Scientist: This site on a DUF1330 domain-containing protein from Cytophagales mixes greasy side chains with exposed arginines. How does a nanobody cover the first while satisfying the second?

The target sequence is: MPPTQVYYTLLVYIREGQESIYQDYENKVLPLLPKYKGKLELRLKNSITSPNHPDEIHVVSFPTIADFEAYRNDPKRLSLARLFEASVAKAVLIQGIKVDSESSG

The starting nanobody is: QVQLVESGGGLVQAGGSLRLSCAASGSIFSKNEVGWYRQAPGKQRELVAAIDPSGGARYADSVKGRFTISRDNAKNTVYLQMNSLKPGDTAVYYCNLLINGGLFFESYWGQGTQVTVSS

Co-folded model of the target and the binder:
């Protein structure tokens, strides 16, 4: 069976007042994705403020879980952990696969 | 589920030394970044020192040359050696663990240990 591309959905809840630090963090980690064949498929910003909803939603794909693990352990990404802590109150990561509308038929 | 326990705080005269310890259950410190923060009354919590999984250490400018962070993976413990202490170092010191989640980090904090430096 050919390997199925893996998708990660990240729900981000930004700390009040820390959006500039959060954007600095993302500007530094997102460019690392192509090094590991990762792709930012979608980046959404919540247009309606709600404490129960994330401020941003990211969908990221990798060809394999091993590629994700390599990105996870990238030394530059790891060096930015304190920017993440300073700017993000909560995050939820969901691993999945893409469902093809033709295959759901 | 991660519990962090700080110890080693106390009262010390200016110029003295203290060694803080942060212990956790399991072997999670060797794989994740650990930091020490401090918070003085009326001030914001600030990062003092951090050590990454490779052993790389970083320090706030105010403590460079006086404080040393280190890790003992066999004991799952991180230390902060504090030398040449000044009254301005008086604060509650907190251990922080950032678990590597791939696209995020999950943060855990200890309850803190008081350090008081008298003049």
């Amino acid at each position: 069976m050919p390997p199925t591309q893996v998708y990660y959905t990240l729900l981000v809840y930004i700390r009040e007042g820390q959006e500039s630090i959060y954007q600095d963090y993302e500007n530094k980690v997102l460019p690392l994705l192509p090094k590991y064949k990762g792709k930012l498929e979608l980046r959404l910003k919540n247009s309606i403020t709600s404490p129960n909803h994330p401020d941003e939603i990211h969908v990221v794909s990798f060809p394999t879980i091993a590629d994700f693990e390599a990105y996870r352990n990238d030394p530059k990404r790891l060096s930015l952990a304190r920017l993440f802590e300073a700017s993000v109150a909560k995050a939820v990561l969901i691993q999945g696969i893409k469902v093809d509308s033709e295959s759901s038929g | 589920q991660v519990q962090l326990v700080e110890s080693g705080g106390g009262l010390v005269q200016a110029g003295g030394s203290l060694r803080l310890s942060c212990a956790a259950s399991g072997s999670i410190f060797s794989k994740n970044e650990v930091g020490w923060y401090r918070q003085a009354p009326g001030k914001q919590r600030e990062l003092v020192a951090a050590i990454d999984p490779s052993g790389g250490a970083r320090y706030a400018d105010s403590v460079k040359g006086r404080f040393t962070i280190s890790r003992d993976n066999a004991k799952n413990t991180v230390y902060l050696q504090m030398n040449s202490l000044k009254p301005g170092d008086t604060a509650v010191y907190y251990c922080n663990l950032l678990i590597n989640g791939g696209l995020f980090f999950e943060s855990y904090w200890g309850q803190g240990t008081q350090v008081t430096v008298s003049s």

Colleague: Every structure and outcome here is a computed prediction, with no assay behind it. Numbering runs sequentially along each chain, without an antibody scheme. At the start, the binder's CDR3 loop lays Leu103, Phe104 and Phe105 against the target's strands and helices, while binder Glu33, Tyr37 and Asn96 make polar contacts with target Arg82.

Scientist: What does the binder mutation Phe105Leu do?

Colleague: Predicted binding is much weaker. The phenylalanine rests against the target's helical Arg77, Leu78, Ala81 and Phe84. With leucine, the complex cannot be placed reliably, which suggests that this surface needs a broader side chain.

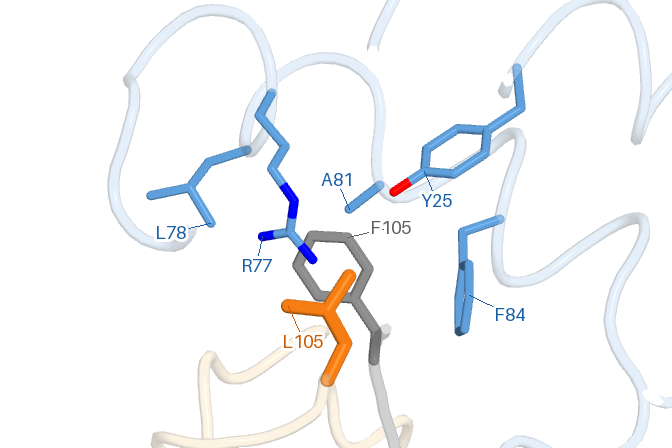
Phe105Leu near target Arg77, Leu78, Ala81 and Phe84, with the old side chain gray, the new one orange and target residues blue. In every panel, a dashed line is a polar contact in that particular model; the description keeps to bonds found in a majority of the models.

Scientist: And Gly102Asp, in the same loop?

Colleague: That also makes predicted binding much weaker. The glycine backbone hydrogen-bonds to target Arg77. Aspartate might seem a natural partner for arginine, but no dependable binding arrangement emerges.

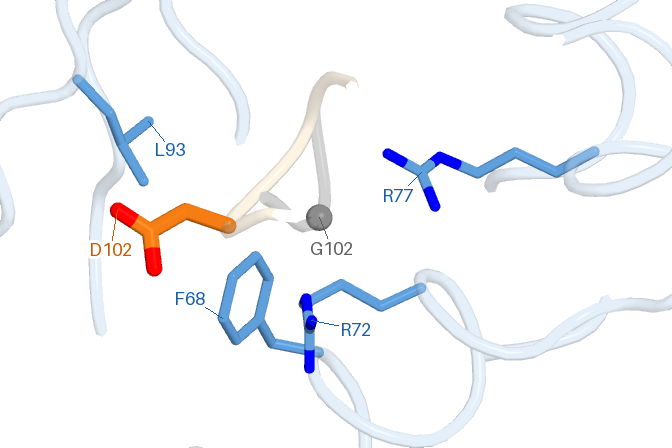
Gly102Asp near target Phe68, Arg72 and Arg77.

Scientist: What about the opposite charge, Gly102Lys?

Colleague: Again predicted binding is far weaker, and the geometry is uncertain. Since both charges fail, the backbone bond to Arg77 may depend on glycine's small size or flexibility.

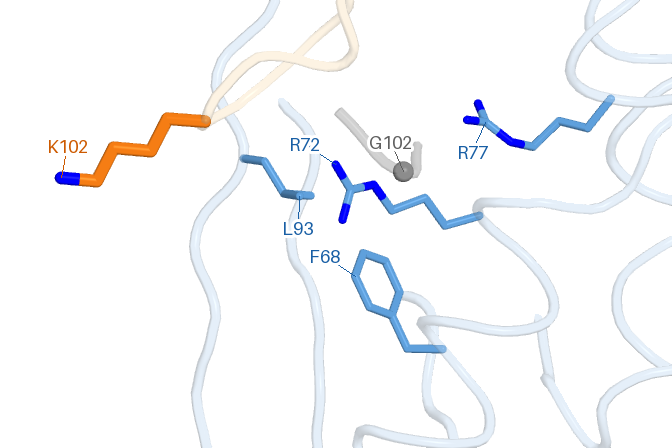
Gly102Lys, laid onto the earlier design's pose, near target Arg72 and Arg77.

Scientist: How does Phe105Trp fare?

Colleague: Predicted binding is stronger, making this the best design so far. Tryptophan keeps the phenylalanine's partners and reaches target Tyr25, while binder Phe104 gains a backbone hydrogen bond to Arg77. The larger ring probably covers the helical surface more fully.

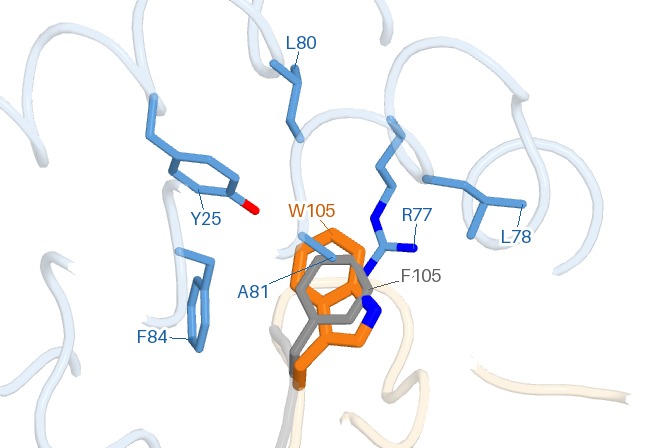
Phe105Trp near target Tyr25, Arg77, Leu78 and Phe84.

Scientist: With Trp105 carried forward, what about Phe104Trp next door?

Colleague: This step gives weaker predicted binding. Either ring touches target Leu10, Phe84, Ala91 and Leu93. However, binder Leu103 loses target Val60, and at Arg82 binder Tyr37 loses close packing while Ala50 gains it. The extra bulk may shift the fit.

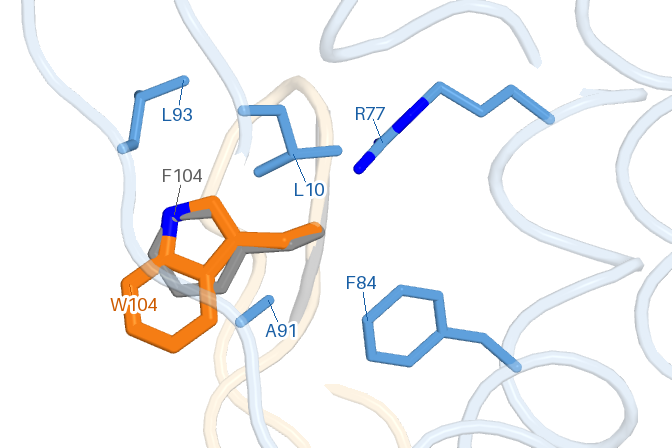
Phe104Trp near target Leu10, Phe84, Ala91 and Leu93.

Scientist: What happens with Leu103Tyr?

Colleague: Predicted binding becomes much weaker. Leucine nestles among target Tyr8, Val60, Tyr71 and Leu93. Tyrosine gives up Tyr8 but adds Leu10, Phe68 and a backbone bond to Arg77, while binder Tyr37 loosens against Arg82. The contacts don't explain so large a drop, though a rigid ring with a hydroxyl may suit this pocket poorly.

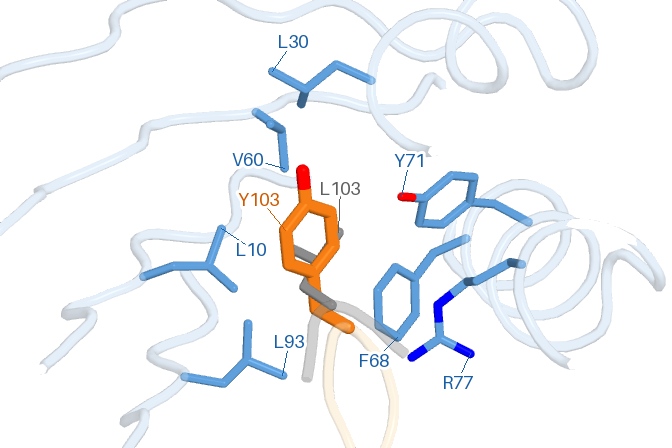
Leu103Tyr near target Leu10, Val60, Phe68 and Tyr71.

Scientist: And removing that side chain, with Leu103Gly?

Colleague: The result is far weaker predicted binding, with no trustworthy placement. Glycine has nothing to fill the pocket with, so leucine's nonpolar bulk probably helps anchor the loop.

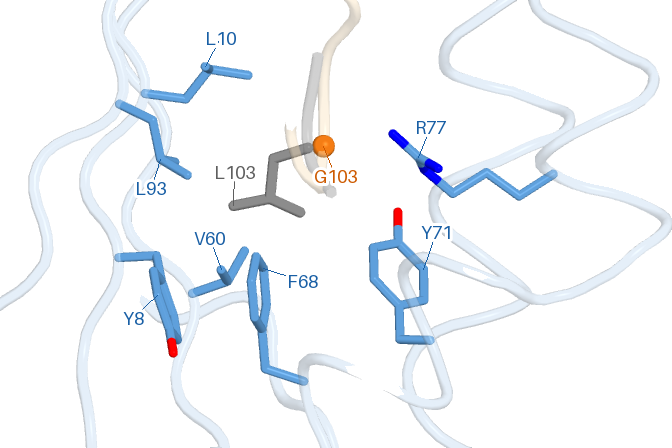
Leu103Gly near target Tyr8, Val60, Tyr71 and Leu93.

Scientist: How about Leu103Arg?

Colleague: Here too, predicted binding is much weaker. Arginine retains Val60 and Leu93 and hydrogen-bonds to target His58, but loses Tyr8 and Tyr71. That bond probably cannot repay the cost of putting a charge in greasy surroundings.

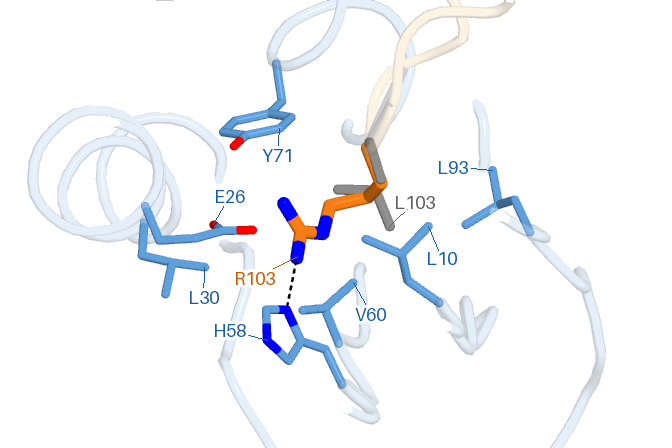
Leu103Arg near target His58, Val60, Tyr71 and Leu93.

Scientist: Further along CDR3, what does Ser107Lys do?

Colleague: It makes predicted binding weaker. Serine hydrogen-bonds to target Glu85. Lysine merely leans against that glutamate, bonds to the backbone of target Val88 and approaches target Arg15. Repulsion there may outweigh the gains, which include a bond from binder Tyr37 to Glu85.

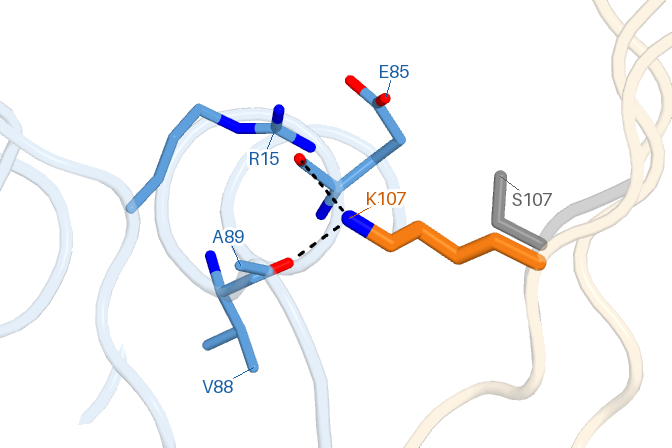
Ser107Lys near target Arg15, Glu85 and Val88.

Scientist: Turning to CDR1, what about Val34Pro?

Colleague: Predicted binding is stronger, and this becomes the best design so far. Valine only grazes target Arg82, whereas the backbones of Pro34 and binder Glu33 now both hydrogen-bond to it. Binder Ala50 meets Arg82, binder Pro53 meets Leu78, and the binder's Arg58 no longer sits close to Arg82's like charge. Proline may hold the backbone in a shape that receives the arginine.

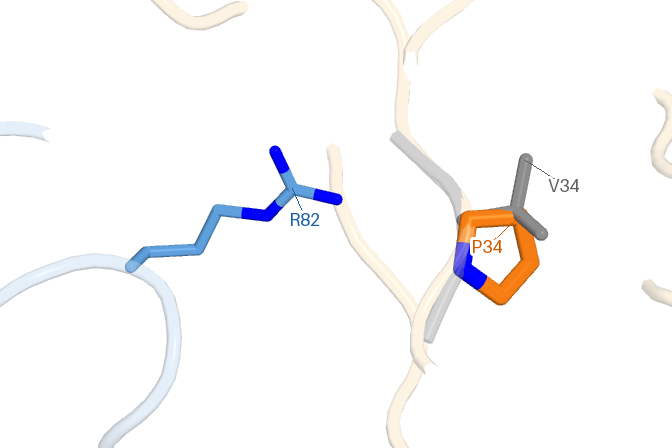
Val34Pro beside target Arg82.

Scientist: Keeping Pro34 and Trp105, what does Gly35Glu give?

Colleague: Much weaker predicted binding. Glycine hardly contacts target Arg82, and glutamate forms a salt bridge with it. But binder Glu33 loses its own salt bridge, backbone bond and packing there. The new acid seems to displace a better partner.

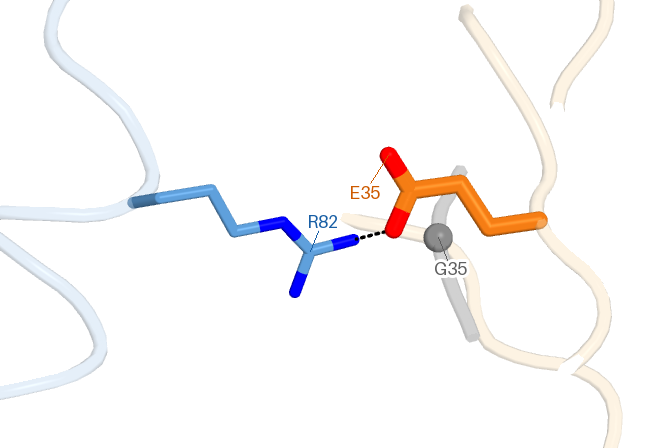
Gly35Glu beside target Arg82.

Scientist: Back in CDR3, how does Phe104Tyr compare?

Colleague: Predicted binding is essentially unchanged, so Phe104 stays. Tyrosine keeps the same nonpolar partners and the backbone bond to Arg77, while binder Arg58 comes near Arg82 again. The hydroxyl appears to be tolerated without finding a partner.

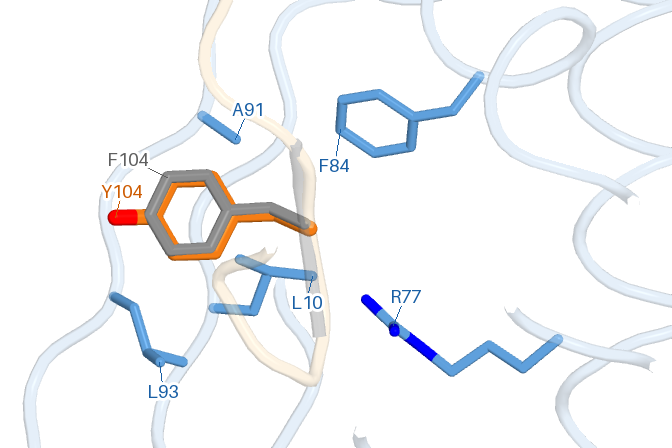
Phe104Tyr near target Leu10, Phe84, Ala91 and Leu93.

Scientist: What is the effect of Leu98Gln?

Colleague: Predicted binding turns much weaker. This CDR3 leucine lies against target Ala81, Arg82 and Glu85. Glutamine loses Arg82, and binder Ser107 loses its bond to Glu85, although Tyr37 and Arg58 form new hydrogen bonds to the target. Even charged residues have hydrocarbon stems, which leucine probably covers better.

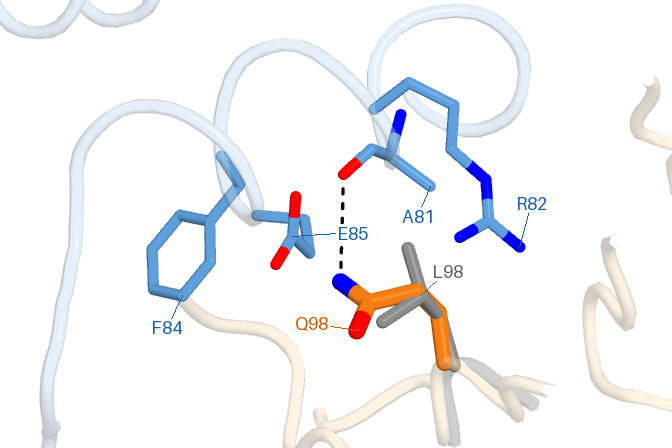
Leu98Gln near target Ala81, Arg82 and Glu85.

Scientist: And Trp105Phe, restoring the original ring?

Colleague: With it, predicted binding is weaker. In this design both rings touch Arg77, Leu78, Ala81 and Phe84, so tryptophan's advantage may lie in covered area more than in reaching Tyr25. Binder Pro53 also loses Leu78, though binder Asn100 picks up contacts with Leu78 and Asn73.

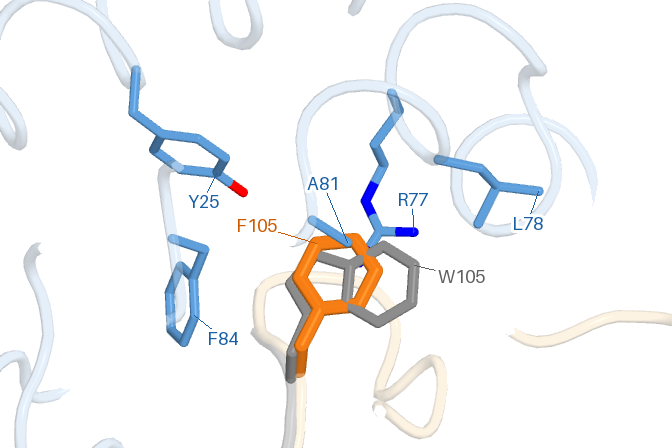
Trp105Phe near target Arg77, Leu78, Ala81 and Phe84.

Scientist: What comes of Phe104Leu?

Colleague: Predicted binding holds about level, and Phe104 is retained. Leucine preserves the ring's contacts and adds target Val92. This position apparently needs moderate hydrophobic bulk, aromatic or not.

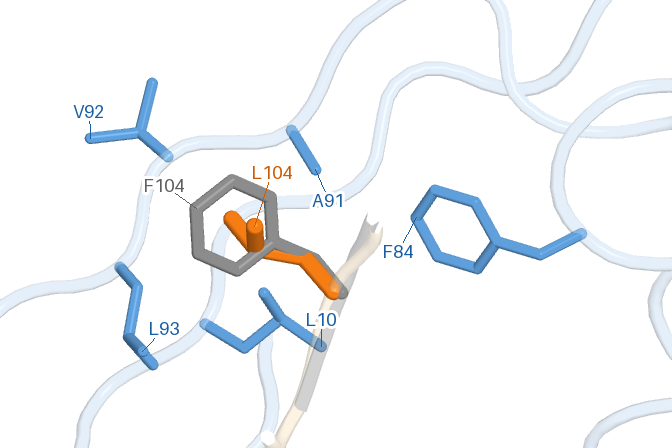
Phe104Leu near target Leu10, Phe84, Val92 and Leu93.

Scientist: How does Leu98Met do?

Colleague: It leaves predicted binding weaker. Methionine keeps Ala81 and Glu85 but misses Arg82. Binder Phe104 loses its backbone bond to Arg77, and binder Arg58 nears Arg82. Methionine is nonpolar too, so leucine's branched shape probably matters.

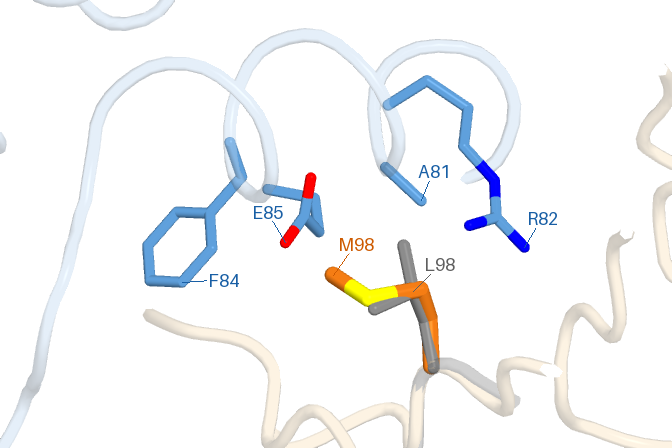
Leu98Met near target Ala81, Arg82 and Glu85.

Scientist: And Leu98Asn?

Colleague: Predicted binding is far weaker. Asparagine touches only Ala81. Binder Glu33's backbone bond and Ala50's contact with Arg82 disappear, as does Ser107's bond to Glu85. A small polar group here seems to unsettle the surrounding network.

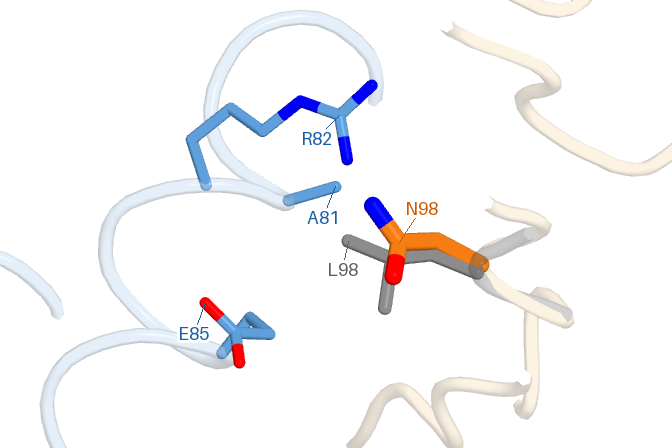
Leu98Asn near target Ala81, Arg82 and Glu85.

Scientist: What about Trp105Met?

Colleague: That mutation makes predicted binding much weaker. Methionine reaches Ala81 and Phe84 but loses Arg77 and Leu78, and binder Pro53 also parts from Leu78. As with leucine here, a nonpolar chain seems a poor substitute for a broad ring.

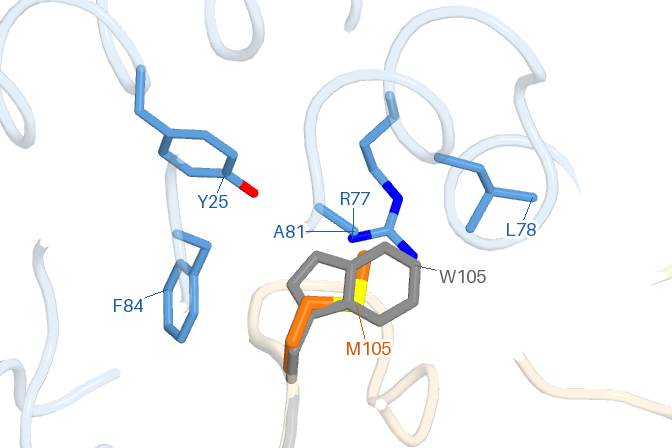
Trp105Met near target Arg77, Leu78, Ala81 and Phe84.

Scientist: Which design is best overall?

Colleague: Val34Pro + Phe105Trp, with a confidently modelled interface and much stronger predicted binding than the start.

Its sequence is: QVQLVESGGGLVQAGGSLRLSCAASGSIFSKNEPGWYRQAPGKQRELVAAIDPSGGARYADSVKGRFTISRDNAKNTVYLQMNSLKPGDTAVYYCNLLINGGLFWESYWGQGTQVTVSS

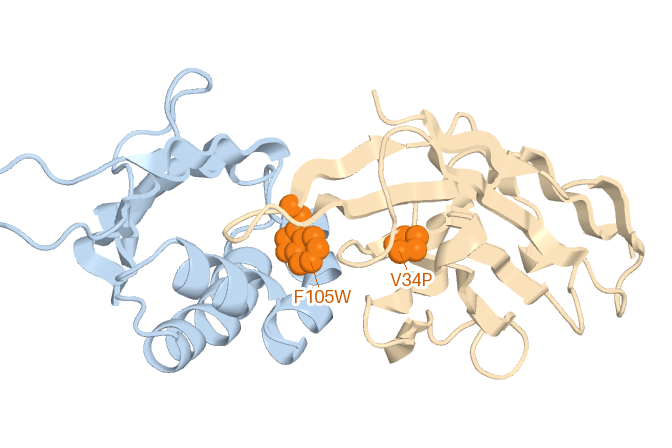
The whole final complex, target pale blue and binder pale orange, with the side chains that differ from the start as orange spheres.

Scientist: So what does this target want from a binder?

Colleague: The predictions favor a closely fitted hydrophobic CDR3. That means leucine at 103 in the pocket by target Val60 and Tyr71, phenylalanine, tyrosine or leucine at 104 over the strands, and a broad aromatic at 105, preferably tryptophan, against the helical surface. Glycine at 102 lets the backbone meet target Arg77.

Around target Arg82, they favor Glu33's salt bridge, the backbone bonds that come with Pro34, and Leu98's branched nonpolar cover, with Ser107 bonding to target Glu85 nearby. They disfavor charges at binder positions 102 and 103, lysine at 107, a competing acid at 35, tyrosine or glycine at 103, tryptophan at 104, smaller side chains at 105, and amides or methionine at 98.